Shaping a minibinder around a phenylalanine on a chalcone isomerase domain

A phenylalanine stood out from a helix of the target, with valines and positively charged side chains nearby. That target was a chalcone isomerase domain-containing protein from Anaeromyxobacter, possibly just one domain of it, and the binder was a helical miniprotein of 63 residues. Every structure and binding effect described here came from prediction, so each is presumably a reasonable guess, but none was measured.

The target sequence: MTSFPLRFTLFGALVFAGPAAGPAFARDVAGVRLPEAIEVDDTELRLNGAGLRWATVFNVKVYVSALYLATPSKDPNAIVQADEPKSVLTRFLRRMGKEKIIGAFRQGFERNSGADAEALQPWLERVAAALPAEVKEGMEVAVTYVPGKGTTVAGPSGQVTIAGKPFADAMFRSWLGARPADAGVKKAMLGR

The starting binder: SEEEYVEKVARALKAVAGSKEAYEKVKSDARDYLEDQGLSPEEIEDILDRARDPEVEYQLDRQ

Backbone model:
Amino acid sequence: MTSFPLRFTLFGALVFAGPAAGPAFARDVAGVRLPEAIEVDDTELRLNGAGLRWATVFNVKVYVSALYLATPSKDPNAIVQADEPKSVLTRFLRRMGKEKIIGAFRQGFERNSGADAEALQPWLERVAAALPAEVKEGMEVAVTYVPGKGTTVAGPSGQVTIAGKPFADAMFRSWLGARPADAGVKKAMLGR
Amino acid sequence: SEEEYVEKVARALKAVAGSKEAYEKVKSDARDYLEDQGLSPEEIEDILDRARDPEVEYQLDRQ
Repeated sequence: MTSFPLRFTLFGALVFAGPAAGPAFARDVAGVRLPEAIEVDDTELRLNGAGLRWATVFNVKVYVSALYLATPSKDPNAIVQADEPKSVLTRFLRRMGKEKIIGAFRQGFERNSGADAEALQPWLERVAAALPAEVKEGMEVAVTYVPGKGTTVAGPSGQVTIAGKPFADAMFRSWLGARPADAGVKKAMLGR
Repeated sequence: SEEEYVEKVARALKAVAGSKEAYEKVKSDARDYLEDQGLSPEEIEDILDRARDPEVEYQLDRQ
């Protein structure tokens, strides 16, 4: 009896649907294979762009983040403001502790969301509770907004959904705001 | 060694001492690097504290 190895995919729920039924093609960004489209609540989102966070002076590749949108766009403010489904998939290229991940979002709120930042910070504690102590190399975290549902943060071992557009806007400003976590990743997410 | 890390980080920070945005990016990148090297958060912050130049940071904070 031959054993069949289990494979974990980091791209969408349709990996085992067979070749004829899957999305059209995948794109390779910094060694990460990203589907050109994913499905979120029966809405097809297309890969708008993806970028590598690279600590270049120290030669450390940290993660690839991919932006999926229902309507392609190069305007970061329009993307954040639109009340439409949107998702960022992040594939980690090295291990990262939960405190660092949440700290990055906390800093993003402070840098990009002005007066709203303080009121939204407590909701990040719920996100923290849904993440493992450490996200390992090769694992993904997905941040997905769906109108009427809120923002789901899905990690390797669990997920949480936070209601409300203000929280979604603050989360997506981490990548797309005026002071993004990484300017190169923002540019790449916009297809630039 | 810890002193080699301090020198490496200090050199990188000095190279970007004229821009607050670039300086903060290098600090963030250095944390990523030191974490990748297996250092604890306490060791990382000690290295960053020893690598920074307080006068440079004072001048950048005025921007």

At the outset, the target's Phe58 lay against Lys8 and Ala12 of the binder's first helix and Val26, Asp29, Ala30 and Tyr33 of its second. The second helix also turned acidic side chains toward the target's Arg53, Arg94 and Lys100. A script chose the substitutions, applying each round to the best design so far, the working design.

Round one was R31E + D49N. The binder's Arg31, in the second helix, grazed the target's Lys100, while Asp49, in the third, had no lasting contact. Predicted affinity rose, and both substitutions entered the working design. Glu31 formed a salt bridge with Lys100, and Asn49 stayed clear of the target. Trading like charges for opposite ones was a plausible cause, though neither substitution was tested alone.

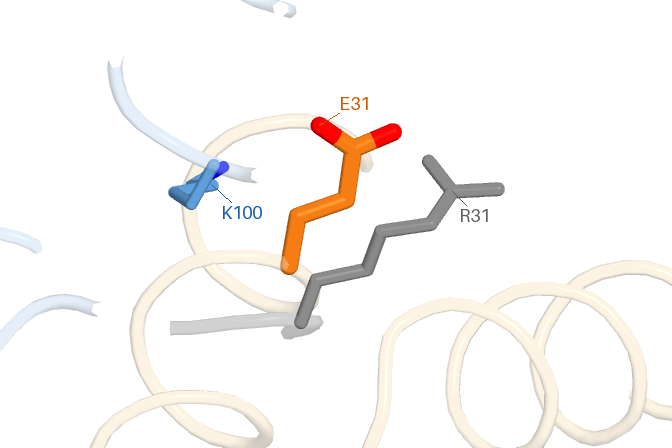
R31E beside the target's Lys100, with the old side chain gray, the new one orange and target residues blue. Only one of the repeated predictions is pictured each time, with dashes for its possible hydrogen bonds; the text follows the consensus of the predictions, so the two can differ.

Round two tried K25V. The binder's Lys25 sat near the like charge of the target's Arg53 and hydrogen-bonded to the backbone of Trp54. The variant ranked far worse, and its placement on the target became uncertain. Valine removed the repulsion, but perhaps the lysine's reach and hydrogen bond mattered more.

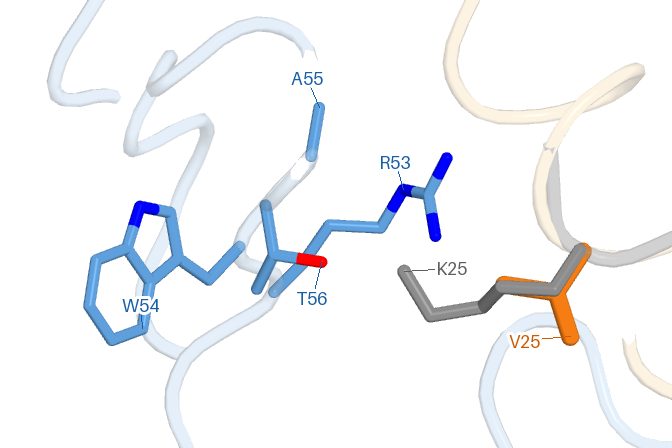
K25V laid onto the earlier design's pose, near the target's Arg53, Trp54, Ala55 and Thr56.

Next came K25H + D29L, replacing that same lysine along with the binder's Asp29, which formed a salt bridge with the target's Arg53 and rested against Ala55 and Phe58. Predicted affinity fell sharply, and no reliable binding arrangement emerged. Leucine could not keep the salt bridge and histidine was shorter than lysine, so either could have been responsible.

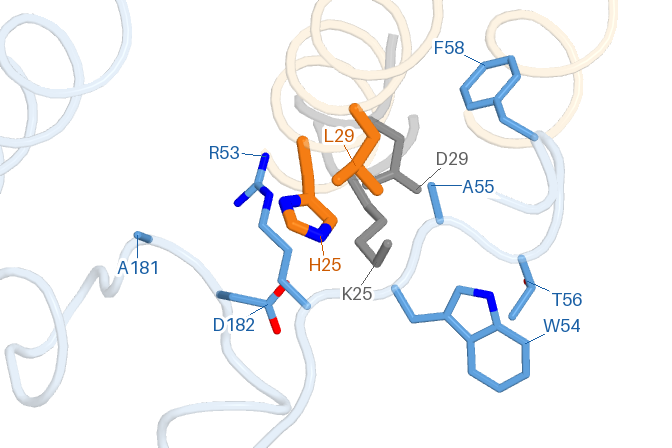
K25H + D29L among target residues including Arg53, Trp54, Phe58 and Asp182.

Round four, V26A, trimmed a binder valine that by now only brushed the target's Val57 and Phe58. The ranking was essentially unchanged, and the working design stayed as it was. Alanine still grazed Phe58, suggesting that the extra bulk had contributed little.

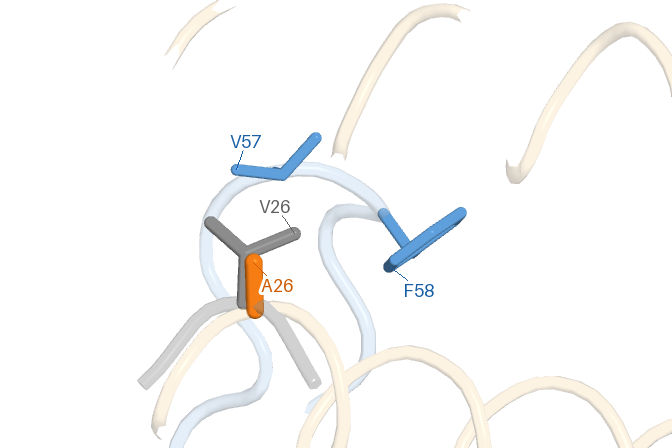
V26A next to the target's Val57 and Phe58.

D36E then lengthened the binder's Asp36, which lay against the target's Val60 and Arg94. This design underperformed in silico. Glutamate gained a salt bridge with Arg94 but lost touch with Val60, so the shorter side chain may simply have fitted better.

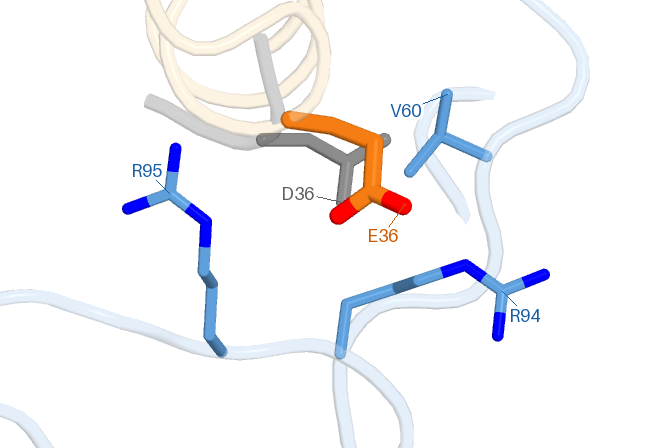
D36E with the target's Val60, Arg94 and Arg95.

Round six combined D29I + E35Y. The binder's Asp29 paired with the target's Arg53, while Glu35 lay against Met96 and hydrogen-bonded to Arg95 and Gly97 in a target loop. Predicted affinity was much lower, with no trustworthy pose. Removing acids from opposite a basic surface probably hurt, though their separate costs could not be told apart.

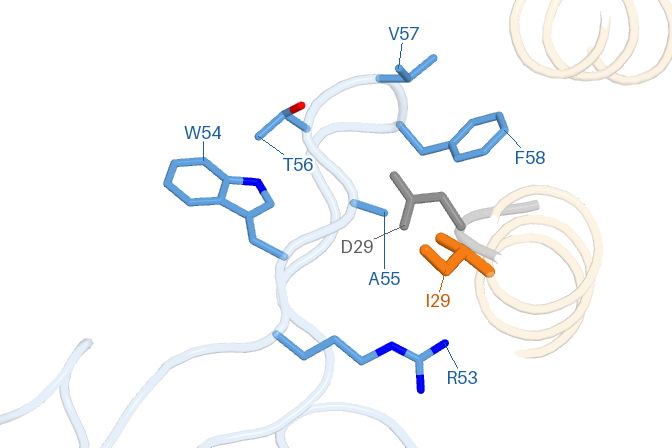
D29I, one of the paired substitutions, beside the target's stretch from Arg53 to Phe58.

With V26R, the binder valine that skimmed the target's Val57 and Phe58 became long and charged. Predicted affinity held about level, and the substitution was not kept. Arginine settled against Val57, while the binder's Glu35 lost its contact with Met96. The position apparently had room for very different sizes.

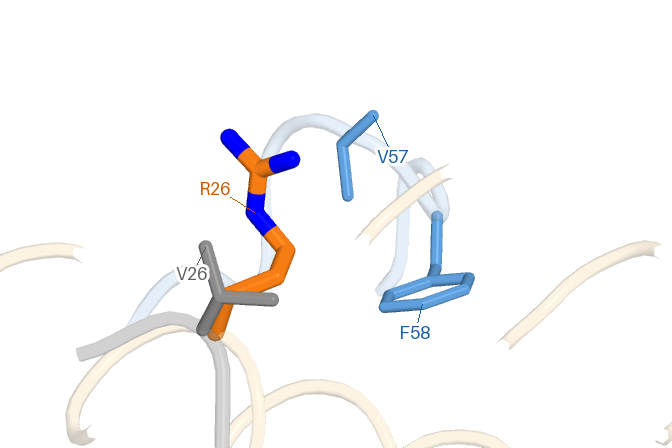
R26 replacing valine in V26R, near the target's Val57 and Phe58.

Round eight, Y33H, changed the binder tyrosine that lay across the target's Phe58 and Val60. The variant ranked lower. Histidine kept both contacts and added a hydrogen bond to Arg94, but the binder shifted. Its Tyr5, Ala12 and Glu21 gained contacts with Phe58, Val57 and Arg111, respectively, while Asp29 and Ala30 left Phe58 and Ser28 lost its hydrogen bond to Arg53. The larger ring had probably helped seat the second helix.

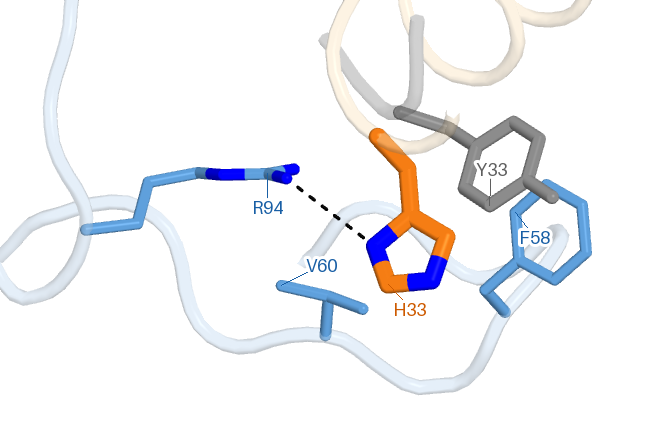
Y33H with the target's Phe58, Val60 and Arg94.

D29N followed, removing the charge from the binder aspartate that paired with the target's Arg53 while keeping nearly the same shape. Predicted affinity dropped steeply, and the binder could not be placed with confidence. This lone substitution pointed to the negative charge itself, consistent with both earlier variants that had lost Asp29.

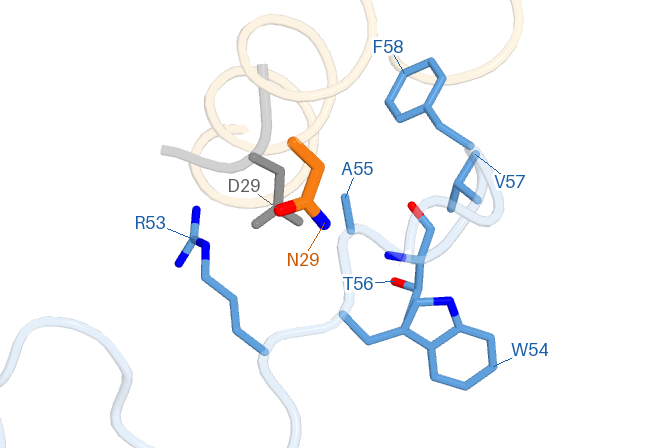
D29N beside target residues including Arg53, Ala55 and Phe58.

Round ten moved to the binder's third helix with P41K, where proline made only glancing contact with the target's Glu99. The design ranked worse. Lysine formed a salt bridge with Glu99, but the binder's Glu35 came away from Met96. An exposed salt bridge often yields little, and proline may have helped shape the helix, but the contacts did not settle the cause.

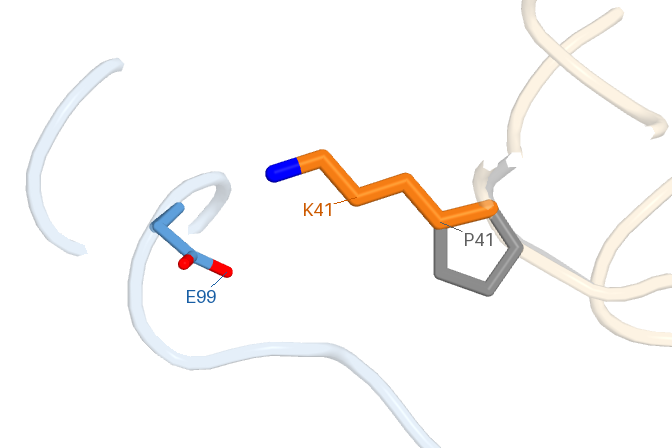
P41K near the target's Glu99, with the old binder laid onto the new pose.

Y33K put a flexible, charged chain in place of the binder's ring on the target's Phe58 and Val60. It underperformed by a wide margin in silico and gave no dependable pose. Together with the histidine result, this suggested that the greasy patch favored a broad aromatic surface.

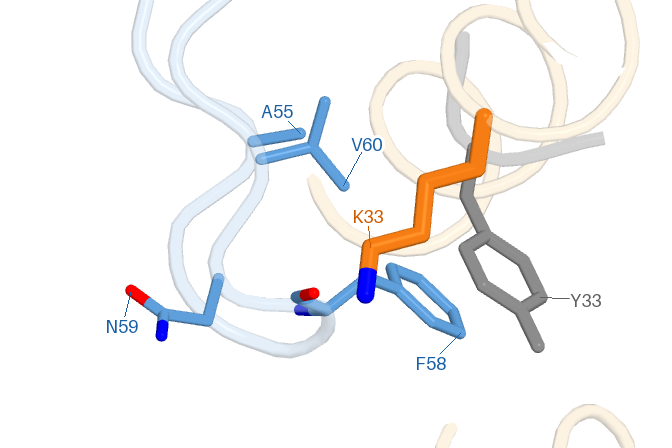
Y33K laid onto the earlier design's pose, by the target's Ala55, Phe58, Asn59 and Val60.

In round twelve, A30L enlarged a binder alanine that sat directly against the target's Phe58. Predicted affinity was far lower, and the docking became uncertain. Leucine ordinarily suits an aromatic neighbor, but here it likely filled space the ring needed.

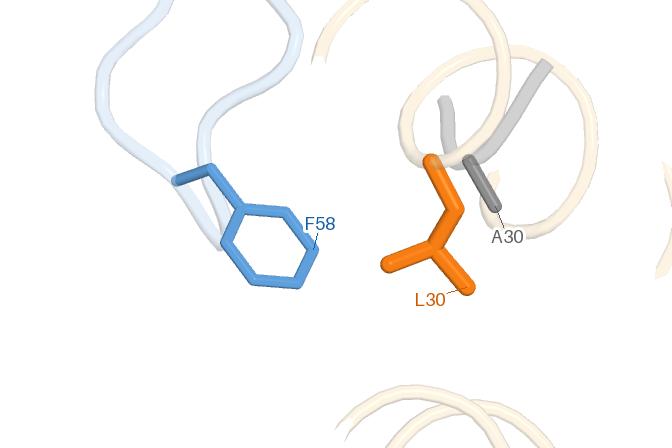
A30L against the target's Phe58.

S19N altered a serine in the loop between the binder's first two helices, with no persistent target contact. It outperformed the working design in silico and was carried forward. Asparagine made no lasting contact either, so the interface did not explain the gain. The binder's Glu35 again lost its contact with the target's Met96, which thus seemed dispensable.

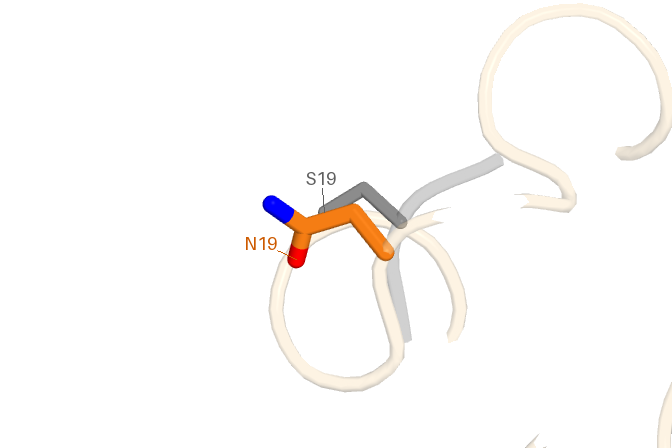
S19N in the binder's loop, with no target residue close enough to be drawn.

Round fourteen was K8V, at a first-helix lysine of the binder that leaned on the target's Phe58. Predicted affinity fell. Valine scarcely reached the ring, suggesting that lysine's long hydrocarbon stem had provided useful cover.

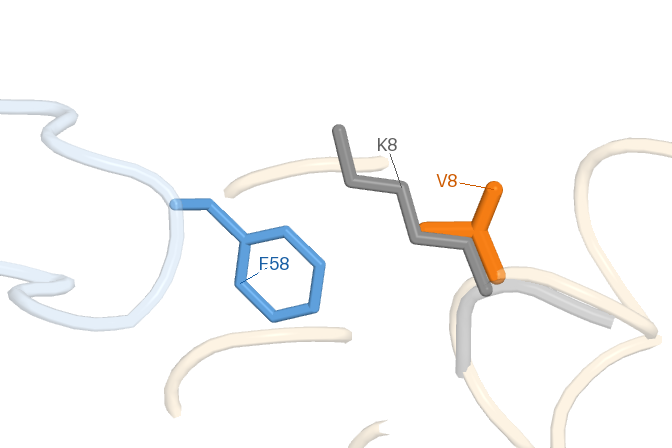
K8V beside the target's Phe58.

V26T swapped a methyl for a hydroxyl on the binder valine at the fringe of the target's Val57 and Phe58. The variant ranked lower. Threonine retained only a faint touch on Phe58, but so had alanine, without penalty, and arginine had been tolerated too. The contacts left the difference unexplained.

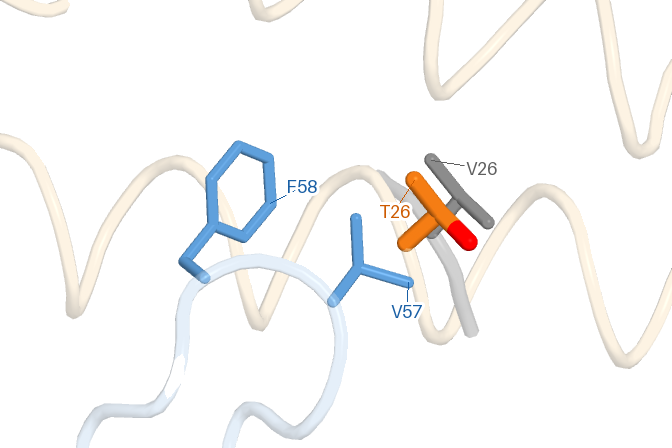
V26T next to the target's Val57 and Phe58.

Round sixteen, D32L, replaced a binder aspartate that formed salt bridges with the target's Arg53 and Lys100 and touched Val62. Predicted affinity rose greatly, and the substitution was kept. Leucine nestled among Val62, Arg94, Met96 and Lys100, with a backbone hydrogen bond to Arg94. Elsewhere, the binder's Glu21 engaged Arg111 and Arg179, its Lys25 moved from Arg53 to pair with Asp182, and its Ser28 gave up hydrogen bonds to Arg53. Valine, methionine and the stems of the basic residues apparently formed a hydrophobic pocket better suited to leucine than to an acid.

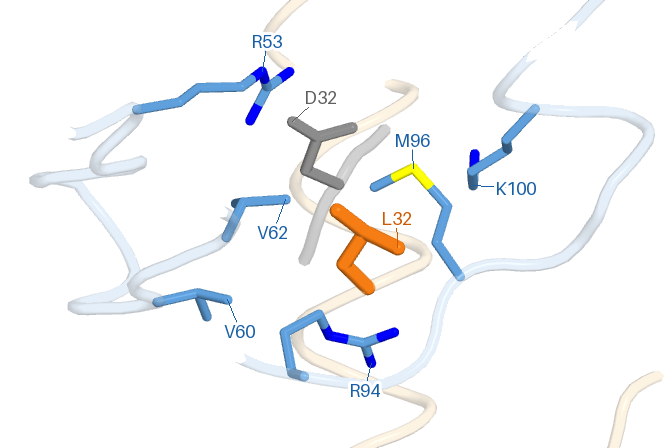
D32L among the target's Arg53, Val60, Val62, Arg94, Met96 and Lys100.

The best design overall carried S19N + R31E + D32L + D49N. It ranked far better than the start, and its interface was predicted with confidence.

Its sequence: SEEEYVEKVARALKAVAGNKEAYEKVKSDAELYLEDQGLSPEEIEDILNRARDPEVEYQLDRQ

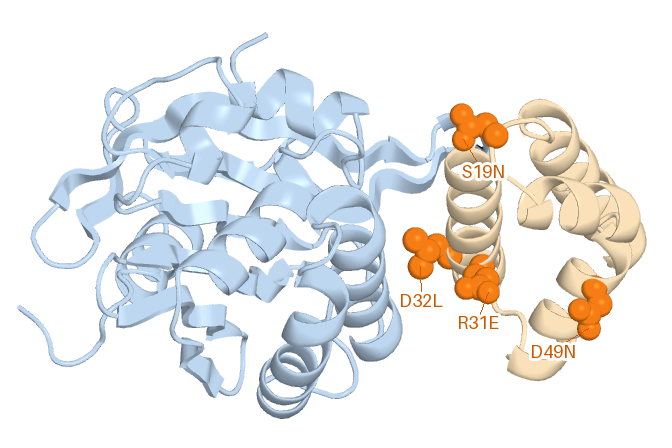
The whole final complex, with the target pale blue, the binder pale orange and side chains that differ from the start as orange spheres.

The predictions favored a binder that enclosed the target's Phe58 with a long side chain at position 8, a small one at 30 and a large aromatic ring at 33. They favored leucine at 32, against the target's Val62 and Met96, with acids around it: Asp29 for the target's Arg53, probably Glu31 for Lys100, and the short Asp36 by Arg94. Lysine was preferred at binder position 25, where it ended up paired with the target's Asp182, while position 26 accepted alanine or arginine but fared worse with threonine.

They disfavored neutralizing the binder's Asp29, crowding position 30, shortening Lys8 or Lys25, and making position 33 smaller or charged. Nor did they reward salt bridges for their own sake: new ones at 36 and 41 came with lower predicted affinity, and the largest gain came from giving up those at 32 for a hydrophobic fit.